The target is a DUF177 domain-containing protein from a Flavobacteriales bacterium.

Target sequence: MPIRSEHTIAFSGLKDGRHDFHYAVGAPFFQDRSDEEVHDADLRVTVELDKSPSMLVTLIHVSGTVQVDCDHCNTPLDFPLEGDQRQIFRFTGQDPNGDDEEIVGLDPHAHEVDLGHYIYECVRLALPIRRVHAPGQCDPEVELSDEPASPNEDTDAPDPRWKALEALKDQRS

Starting binder sequence: DFLDELDALFRELRRARRPNDSERRYYERLHRDFELRFKLRRRIRGRGEYEEFFRRYIRVLRELLERIERRNQ

In silico complex, binder last:
């Protein structure tokens, strides 16, 4: 686990009120988190921090492009991305509302806060569940790999789990 | 409930007969993506998106299962 993130705000020396922070997020950010889906990124991150005696309110805005795999053709897909996420840190030392991930406790004696996890969440929640090229935009060389339903795929070497379930599915049919 | 239905769909997809490489990769990505977003379910609930989030996964998984079954007939 990294000991320190580049997305840490040292807030204890800040006056109360609003402060802005800016980050560039690229491939290393996702590699450091062992993300298996985002292969490259060119993202700008803005964080507006509002410091008060009792809490930090952060507004995270992410904008740019990420590269993922197309779920249809399995080739690279450059996906334009924009997302917003609010994260609140209360200086109670405990989570005063355990049902709301938007509000978490922070040690009242803390002098800094790491936003890396929340930036990552913002990016991942901004991505759609299914990620495909626009219709007709998949690579023609590989679009045929999603062939129309074939009655038989003799060369398929199934996972052992799939073999066991084949008998069950035969009972269903 | 949504969790029971999703669990059943994920189990059925693990047992599905002879997915091709694209279908297997997609299933595995959907499972990883679901696990990540499920950890964030309170944040999703706070945005008023909780029920739609589960319905979208249910729909996507059923479509994938039906595609695999049609291809294997």
């Amino acid at each position: 686990m990294p000991i320190r993130s580049e997305h840490t705000i040292a807030f204890s020396g800040l006056k109360d009120g609003r402060h802005d922070f800016h980050y560039a997020v690229g491939a290393p950010f996702f590699q450091d988190r062992s993300d298996e889906e985002v292969h490259d990124a060119d993202l700008r991150v803005t964080v507006e921090l509002d410091k008060s005696p009792s809490m930090l309110v952060t507004l995270i805005h992410v904008s740019g492009t990420v590269q993922v795999d197309c779920d249809h053709c399995n080739t690279p897909l450059d996906f334009p991305l924009e997302g917003d996420q609010r994260q609140i840190f209360r200086f109670t030392g405990q989570d005063p509302n355990g049902d709301d991930e938007e509000i978490v406790g922070l040690d009242p004696h803390a002098h800094e806060v790491d936003l890396g996890h929340y930036i990552y969440e913002c990016v991942r929640l901004a991505l759609p569940i299914r990620r495909v090229h626009a219709p007709g935009q998949c690579d023609p060389e590989v679009e045929l790999s999603d062939e129309p339903a074939s009655p038989n795929e003799d060369t398929d070497a199934p996972d052992p789990r799939w073999k066991a379930l084949e008998a069950l599915k035969d009972q269903r049919s | 409930d949504f969790l029971d239905e999703l669990d059943a769909l994920f189990r059925e997809l693990r047992r599905a007969r002879r997915p091709n490489d694209s279908e297997r990769r997609y299933y595995e990505r959907l499972h990883r993506d679901f696990e990540l977003r499920f950890k964030l379910r309170r944040r999703i609930r706070g945005r008023g998106e909780y029920e739609e989030f589960f319905r979208r996964y249910i729909r996507v998984l059923r479509e994938l299962l039906e595609r695999i079954e049609r291809r294997n007939q």

Every structure and binding effect described here is a computational prediction, not a measurement.

The first mutant combines A16M, at a loop position with no steady target contact, and L30M, where helix 2 grazes target I129. Its predicted affinity comes out far behind the starting design. M30 rests on I129 and M16 finds no partner, but the binder shifts and its Y26 loses a hydrogen bond to target R130. The shift may cost more than the added packing gives.

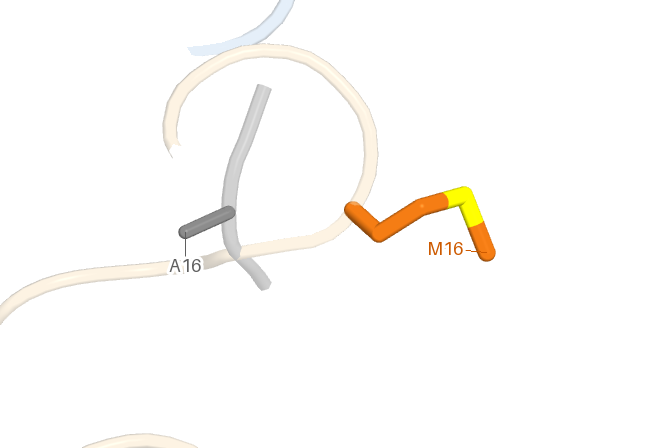
A16M, with no target residue near enough to draw; close-ups show old side chains in gray, new ones in orange and target residues in blue. Each close-up shows one of several predicted models, with close polar atoms joined by dashes; the description keeps to bonds found in a majority of the models.

Next come S22N, I44R and G46A in helix 2. S22 hydrogen-bonds to the backbone of target H72, while I44 and G46 have no steady partners. This mutant does essentially nothing to predicted binding, so the starting design stays. N22 keeps the bond, and R44 reaches target Q85, R86 and E121. Binder R42 leaves target E101, which may offset the gain.

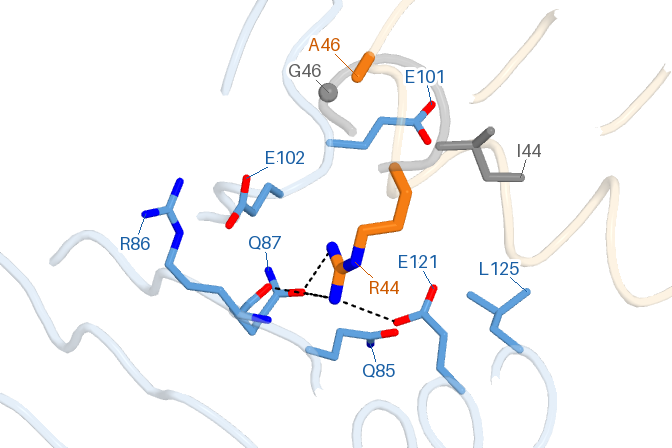
I44R and G46A near target Q85, R86, E101 and E121.

R14Y, R43L and R71M replace three arginines. R14 brushes target R161 and W162, R43 lies against Q85 and bonds to the R86 backbone, and R71 has no steady contact. In short, the prediction is much worse. Y14 meets target D154 and D159, and M71 stays free. L43 touches Q85 and L125 but has no side-chain donor for the backbone bond, a plausible part of the loss.

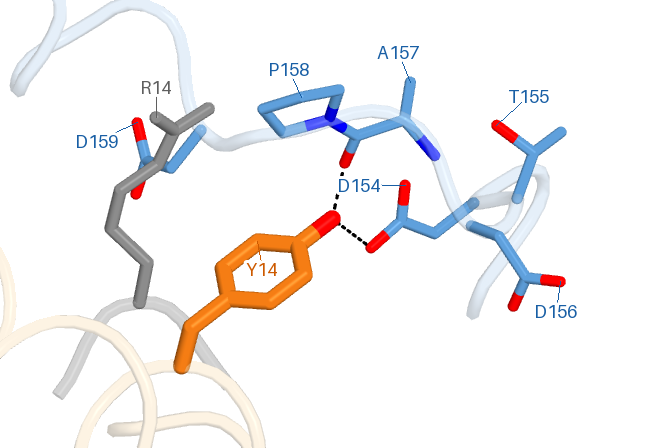
R14Y beside target residues D154 to D159.

The next mutant carries R14Q, R42F and R71H, with R42 starting out against target E101. Its computed affinity falls far behind the starting design. No reliable bound arrangement emerges, so contacts cannot explain the result.

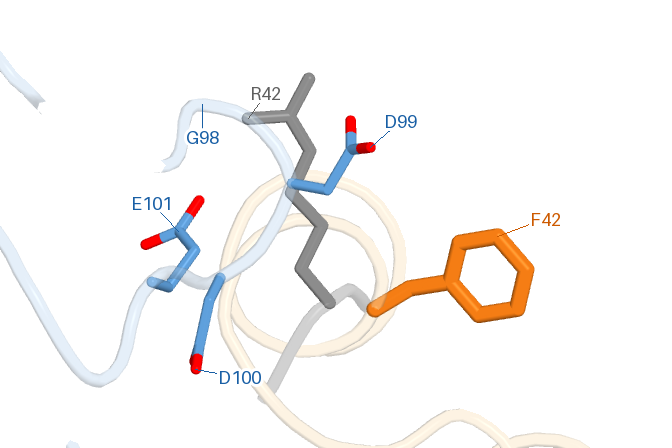
R42F, laid onto the earlier design's pose, near target G98 to E101.

S22N and G46A return, now with R56N, where helix 3 grazes target I129. The effect on predicted binding is to improve it, and all three carry forward. N22 trades the H72 bond for packing against target C73, A46 stays free, and N56 still only skims I129. Binder R67 no longer sits near the like-charged target R130, which may help. Since the shared pair was neutral alongside I44R, either R56N helps or I44R masked a benefit.

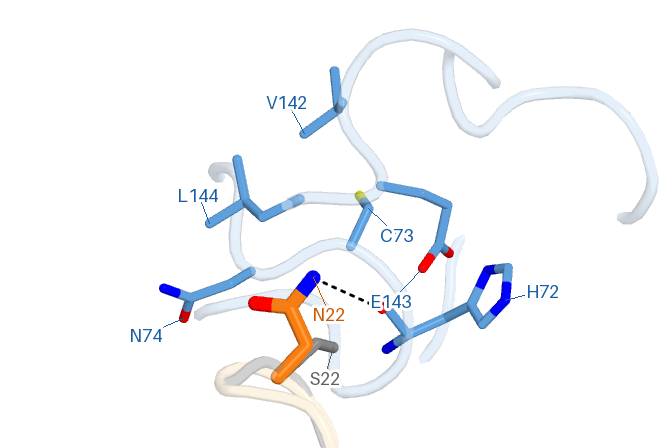
S22N near target H72, C73 and N74.

Y57M and V60H change two helix 3 residues that lean on target I129. In a word, the prediction is better, and both are kept. M57 and H60 maintain that contact, H60 extends to target R130, and binder R37 also settles against I129. Fuller coverage of this hydrophobic loop residue may be the reason, though the two mutations are not separated.

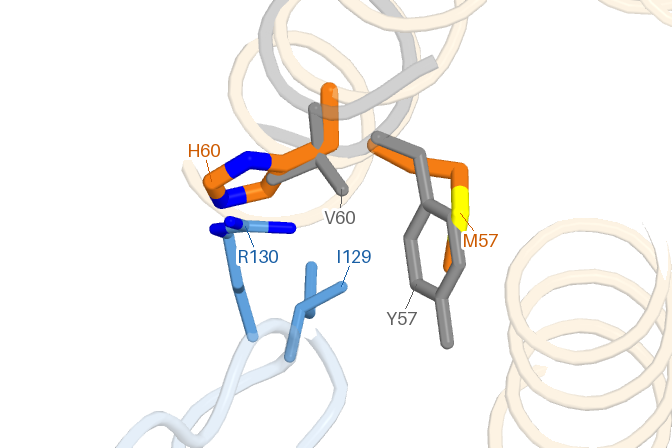
Y57M and V60H beside target I129 and R130.

R14I comes paired with R43S. R14 now rests on target D159 and W162. R43 touches Q85 and L125, hydrogen-bonds to Q87 and the R86 and E101 backbones, and forms a salt bridge with E121. Modelled affinity ends up far behind the best design so far. I14 loses contact, S43 hardly reaches the target, and the binder shifts, breaking its helix 1 salt bridges to target K169 and R172. Serine is probably too short to replace arginine's network.

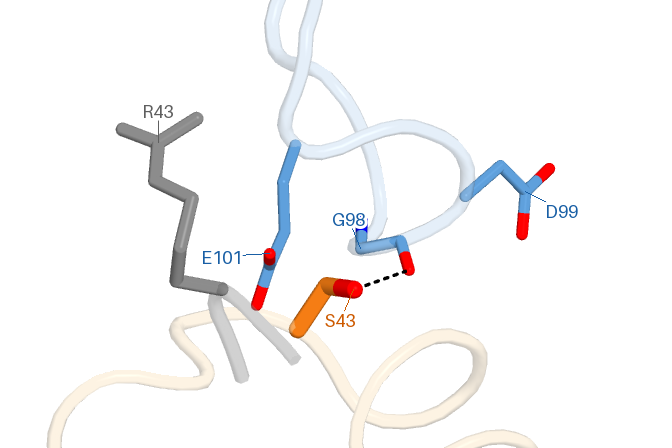
R43S near target G98, D99 and E101.

In the D4E and R37N mutant, the original D4 pairs with target R172, while R37 bonds to the L127 backbone and lies against I129. The changes reduce predicted binding. E4 merely brushes target K169, and N37 only grazes L125. Keeping the charge at position 4 does not keep the salt bridge, and asparagine likely lacks the reach needed at 37.

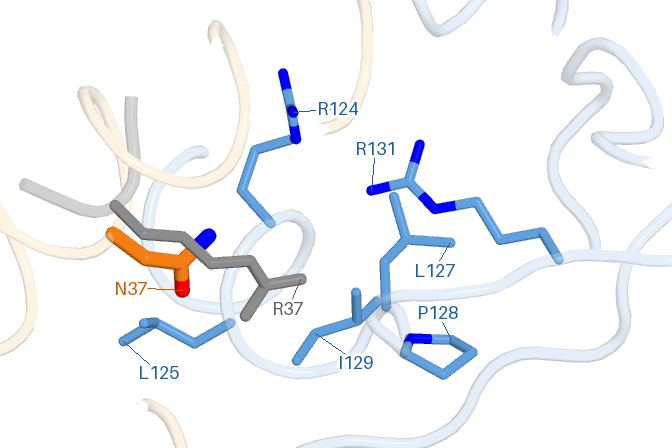
R37N near target L125, L127, I129 and R131.

R15N, R29Y and E35N follow. R15 has no steady partner and E35 touches target A164. R29 forms salt bridges with target E37 and D71 and bonds to the I129 backbone. The computed verdict is much worse. N15 and N35 are free, Y29 only rests on E37, and the binder moves. Losing a positive charge between two acidic residues is a likely cause.

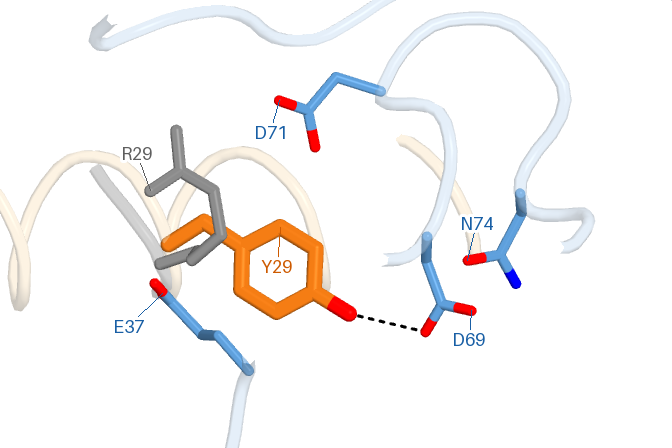
R29Y near target E37, D69, D71 and N74.

Y27R and L40F both lie in helix 2, where Y27 contacts target W162 and L40 contacts E121 and L125. Predicted affinity comes out ahead of the best design so far, and both carry forward. R27 stays on W162, while F40 keeps leucine's partners and adds target Y120. The larger ring may cover this helix face better, and arginine can pair favorably with a tryptophan ring, so either could contribute.

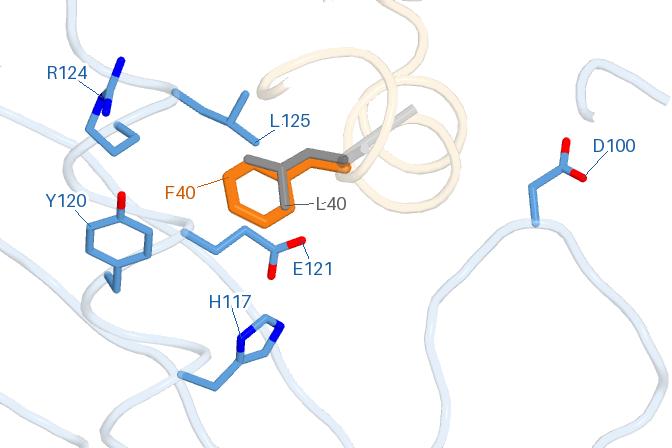
L40F near target Y120, E121, R124 and L125.

The next mutant has R29N, E35L and L36F. R29 holds its acidic partners, E35 skims target R161, A164 and L168, and L36 lies against R124. Together they sharply reduce modelled binding. L35 remains marginal and F36 adds target Y120, but N29 only grazes D71, and binder D33 loses its salt bridge to target R124. Added packing apparently cannot replace these charge pairs.

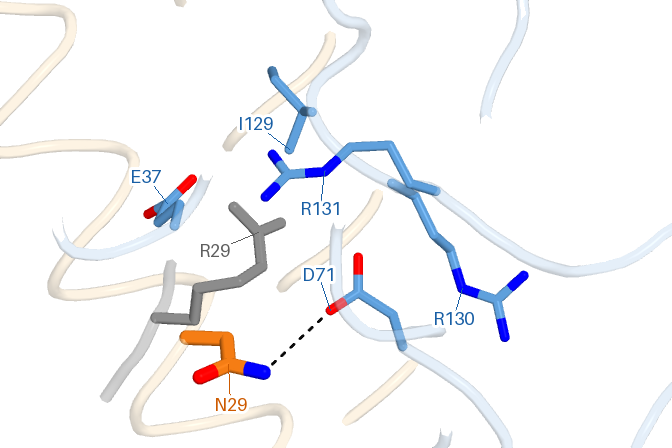
R29N near target E37, D71, I129 and R131.

R41Q, R43I and R71M come next. R41 bonds to the target Q171 backbone, R71 touches P148, and R43 bonds to R86 and Q87 and pairs with E102 and E121. Summed up, the prediction is worse. Q41 loses contact and M71 moves to target D146. I43 keeps packing but loses the hydrogen bonds and salt bridges, again suggesting that this site needs arginine's charged tip.

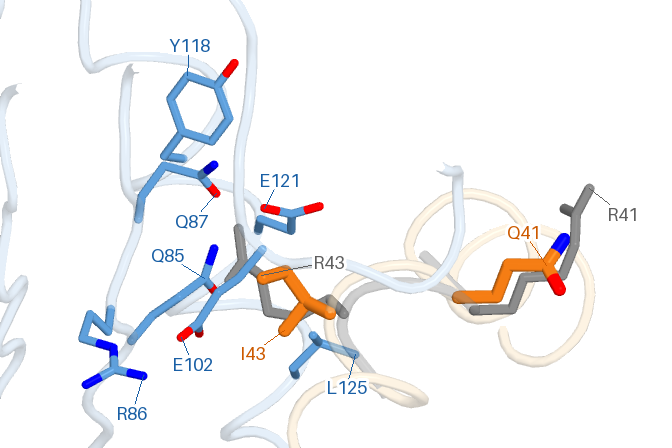
R43I and R41Q, with target Q85, R86, Q87, E102 and E121.

E28Y and R29H alter neighbors that form salt bridges, E28 with target R161 and R29 with target E37 and D71. Computed affinity trails the best design so far. Y28 finds no partner. H29 hydrogen-bonds to E37, D71 and the I129 backbone, without the salt bridges. Those bonds may explain why the drop is smaller than with Y29 or N29, though the accompanying mutations differ.

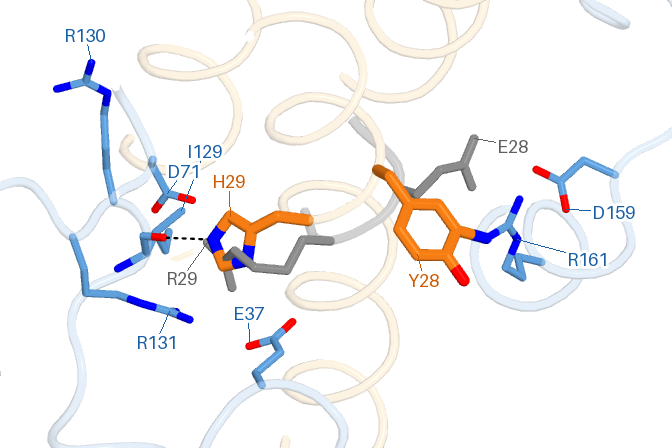
R29H and E28Y near target E37, D71, I129 and R161.

R14M is combined with E35P. R14 lies on target W162 and bonds through its backbone to T155, while E35 has only glancing contacts. The expected effect is to weaken binding. M14 just brushes target D159, and P35 touches W162. Losing the R14 contacts could matter, as could a proline distorting helix 2.

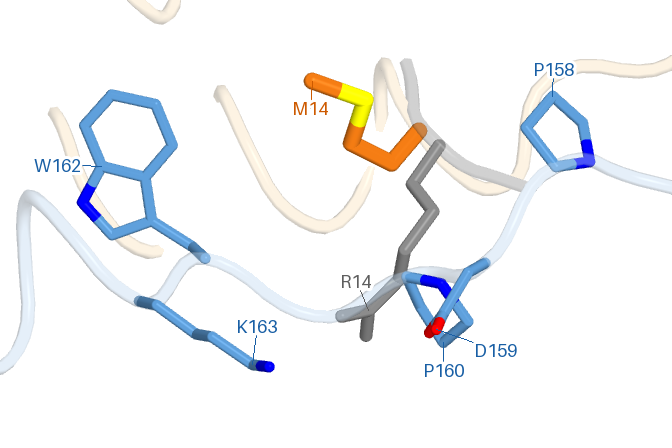
R14M near target P158, D159, P160 and W162.

R18M, R24E and A46L follow. Loop residue R18 rests on target P148 and P151, R24 pairs with E153, and A46 skims D100 to E102. The predicted result is far worse. L46 meets target D100 and E101, but M18 and E24 lose contact and the binder shifts. Reversing a charge beside the acidic target loop probably contributes.

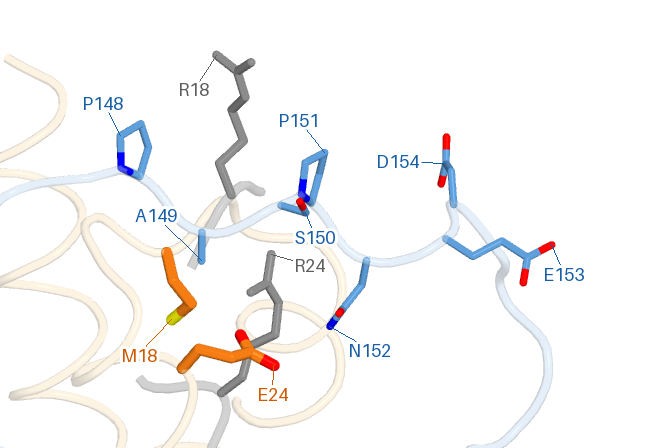
R18M and R24E near target P148, P151 and E153.

L13R and R32N replace a leucine lying on target W162 and an arginine that pairs with target E36 but sits near R161. Predicted affinity comes out about even, and the best design so far stays. R13 only grazes target A157, and N32 only E37. Relief of repulsion from R161 might balance the losses, but the contacts do not settle it.

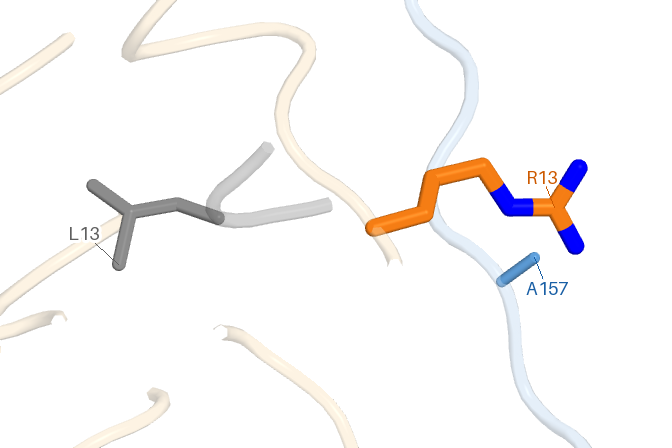
L13R near target A157.

R24Y, D33S and I44W all fall in helix 2. R24 pairs with target E153, D33 pairs with R124 and R131, and I44 touches L125. The mutant greatly reduces computed binding. Y24 rests on target A149, S33 skims I129, and W44 only brushes L168. The vanished salt bridges and L125 packing are the likely cost.

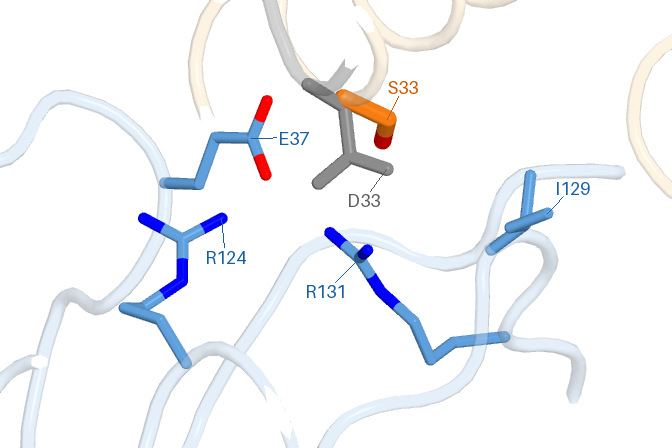
D33S near target E37, R124, I129 and R131.

The best design overall carries S22N, Y27R, L40F, G46A, R56N, Y57M and V60H. It is predicted to bind far better than the start, with a confidently modelled interface.

Final binder sequence: DFLDELDALFRELRRARRPNDNERRYRERLHRDFELRFKFRRRIRARGEYEEFFRNMIRHLRELLERIERRNQ

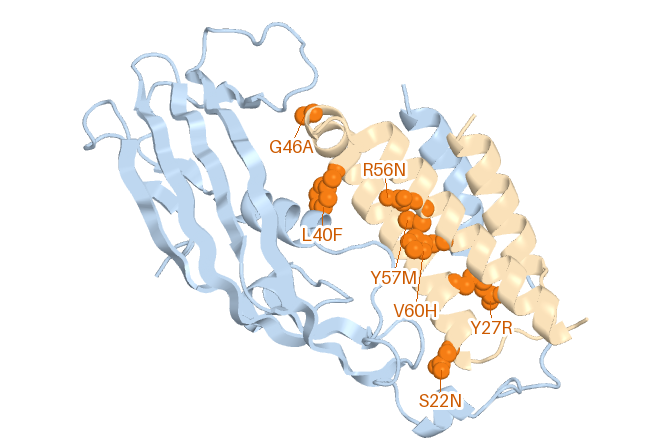
The final complex, with the target pale blue, the binder pale orange and side chains that differ from the start as orange spheres.

The predictions favor a binder whose helix 2 matches the target's charges, although every mutation was tested in company. The most consistent support is for arginine at binder position 29, between target E37 and D71, and at 43, reaching R86, Q87, E102 and E121. Binder D33 against target R124 and R131, R37 at the L127 backbone, R24 against E153 and E28 against R161 also appear worth keeping, as does R14 beside W162.

Around those polar contacts, the models favor phenylalanine at binder position 40 against target Y120 and L125, arginine at 27 on W162, and methionine and histidine at 57 and 60 over I129. Binder F10, F34 and F38 cover the target helix bearing W162, L165 and L168, though they were never varied. The predictions disfavor shortening or neutralizing the anchoring arginines, reversing the charge facing the acidic loop, and giving up salt bridges for hydrophobic bulk.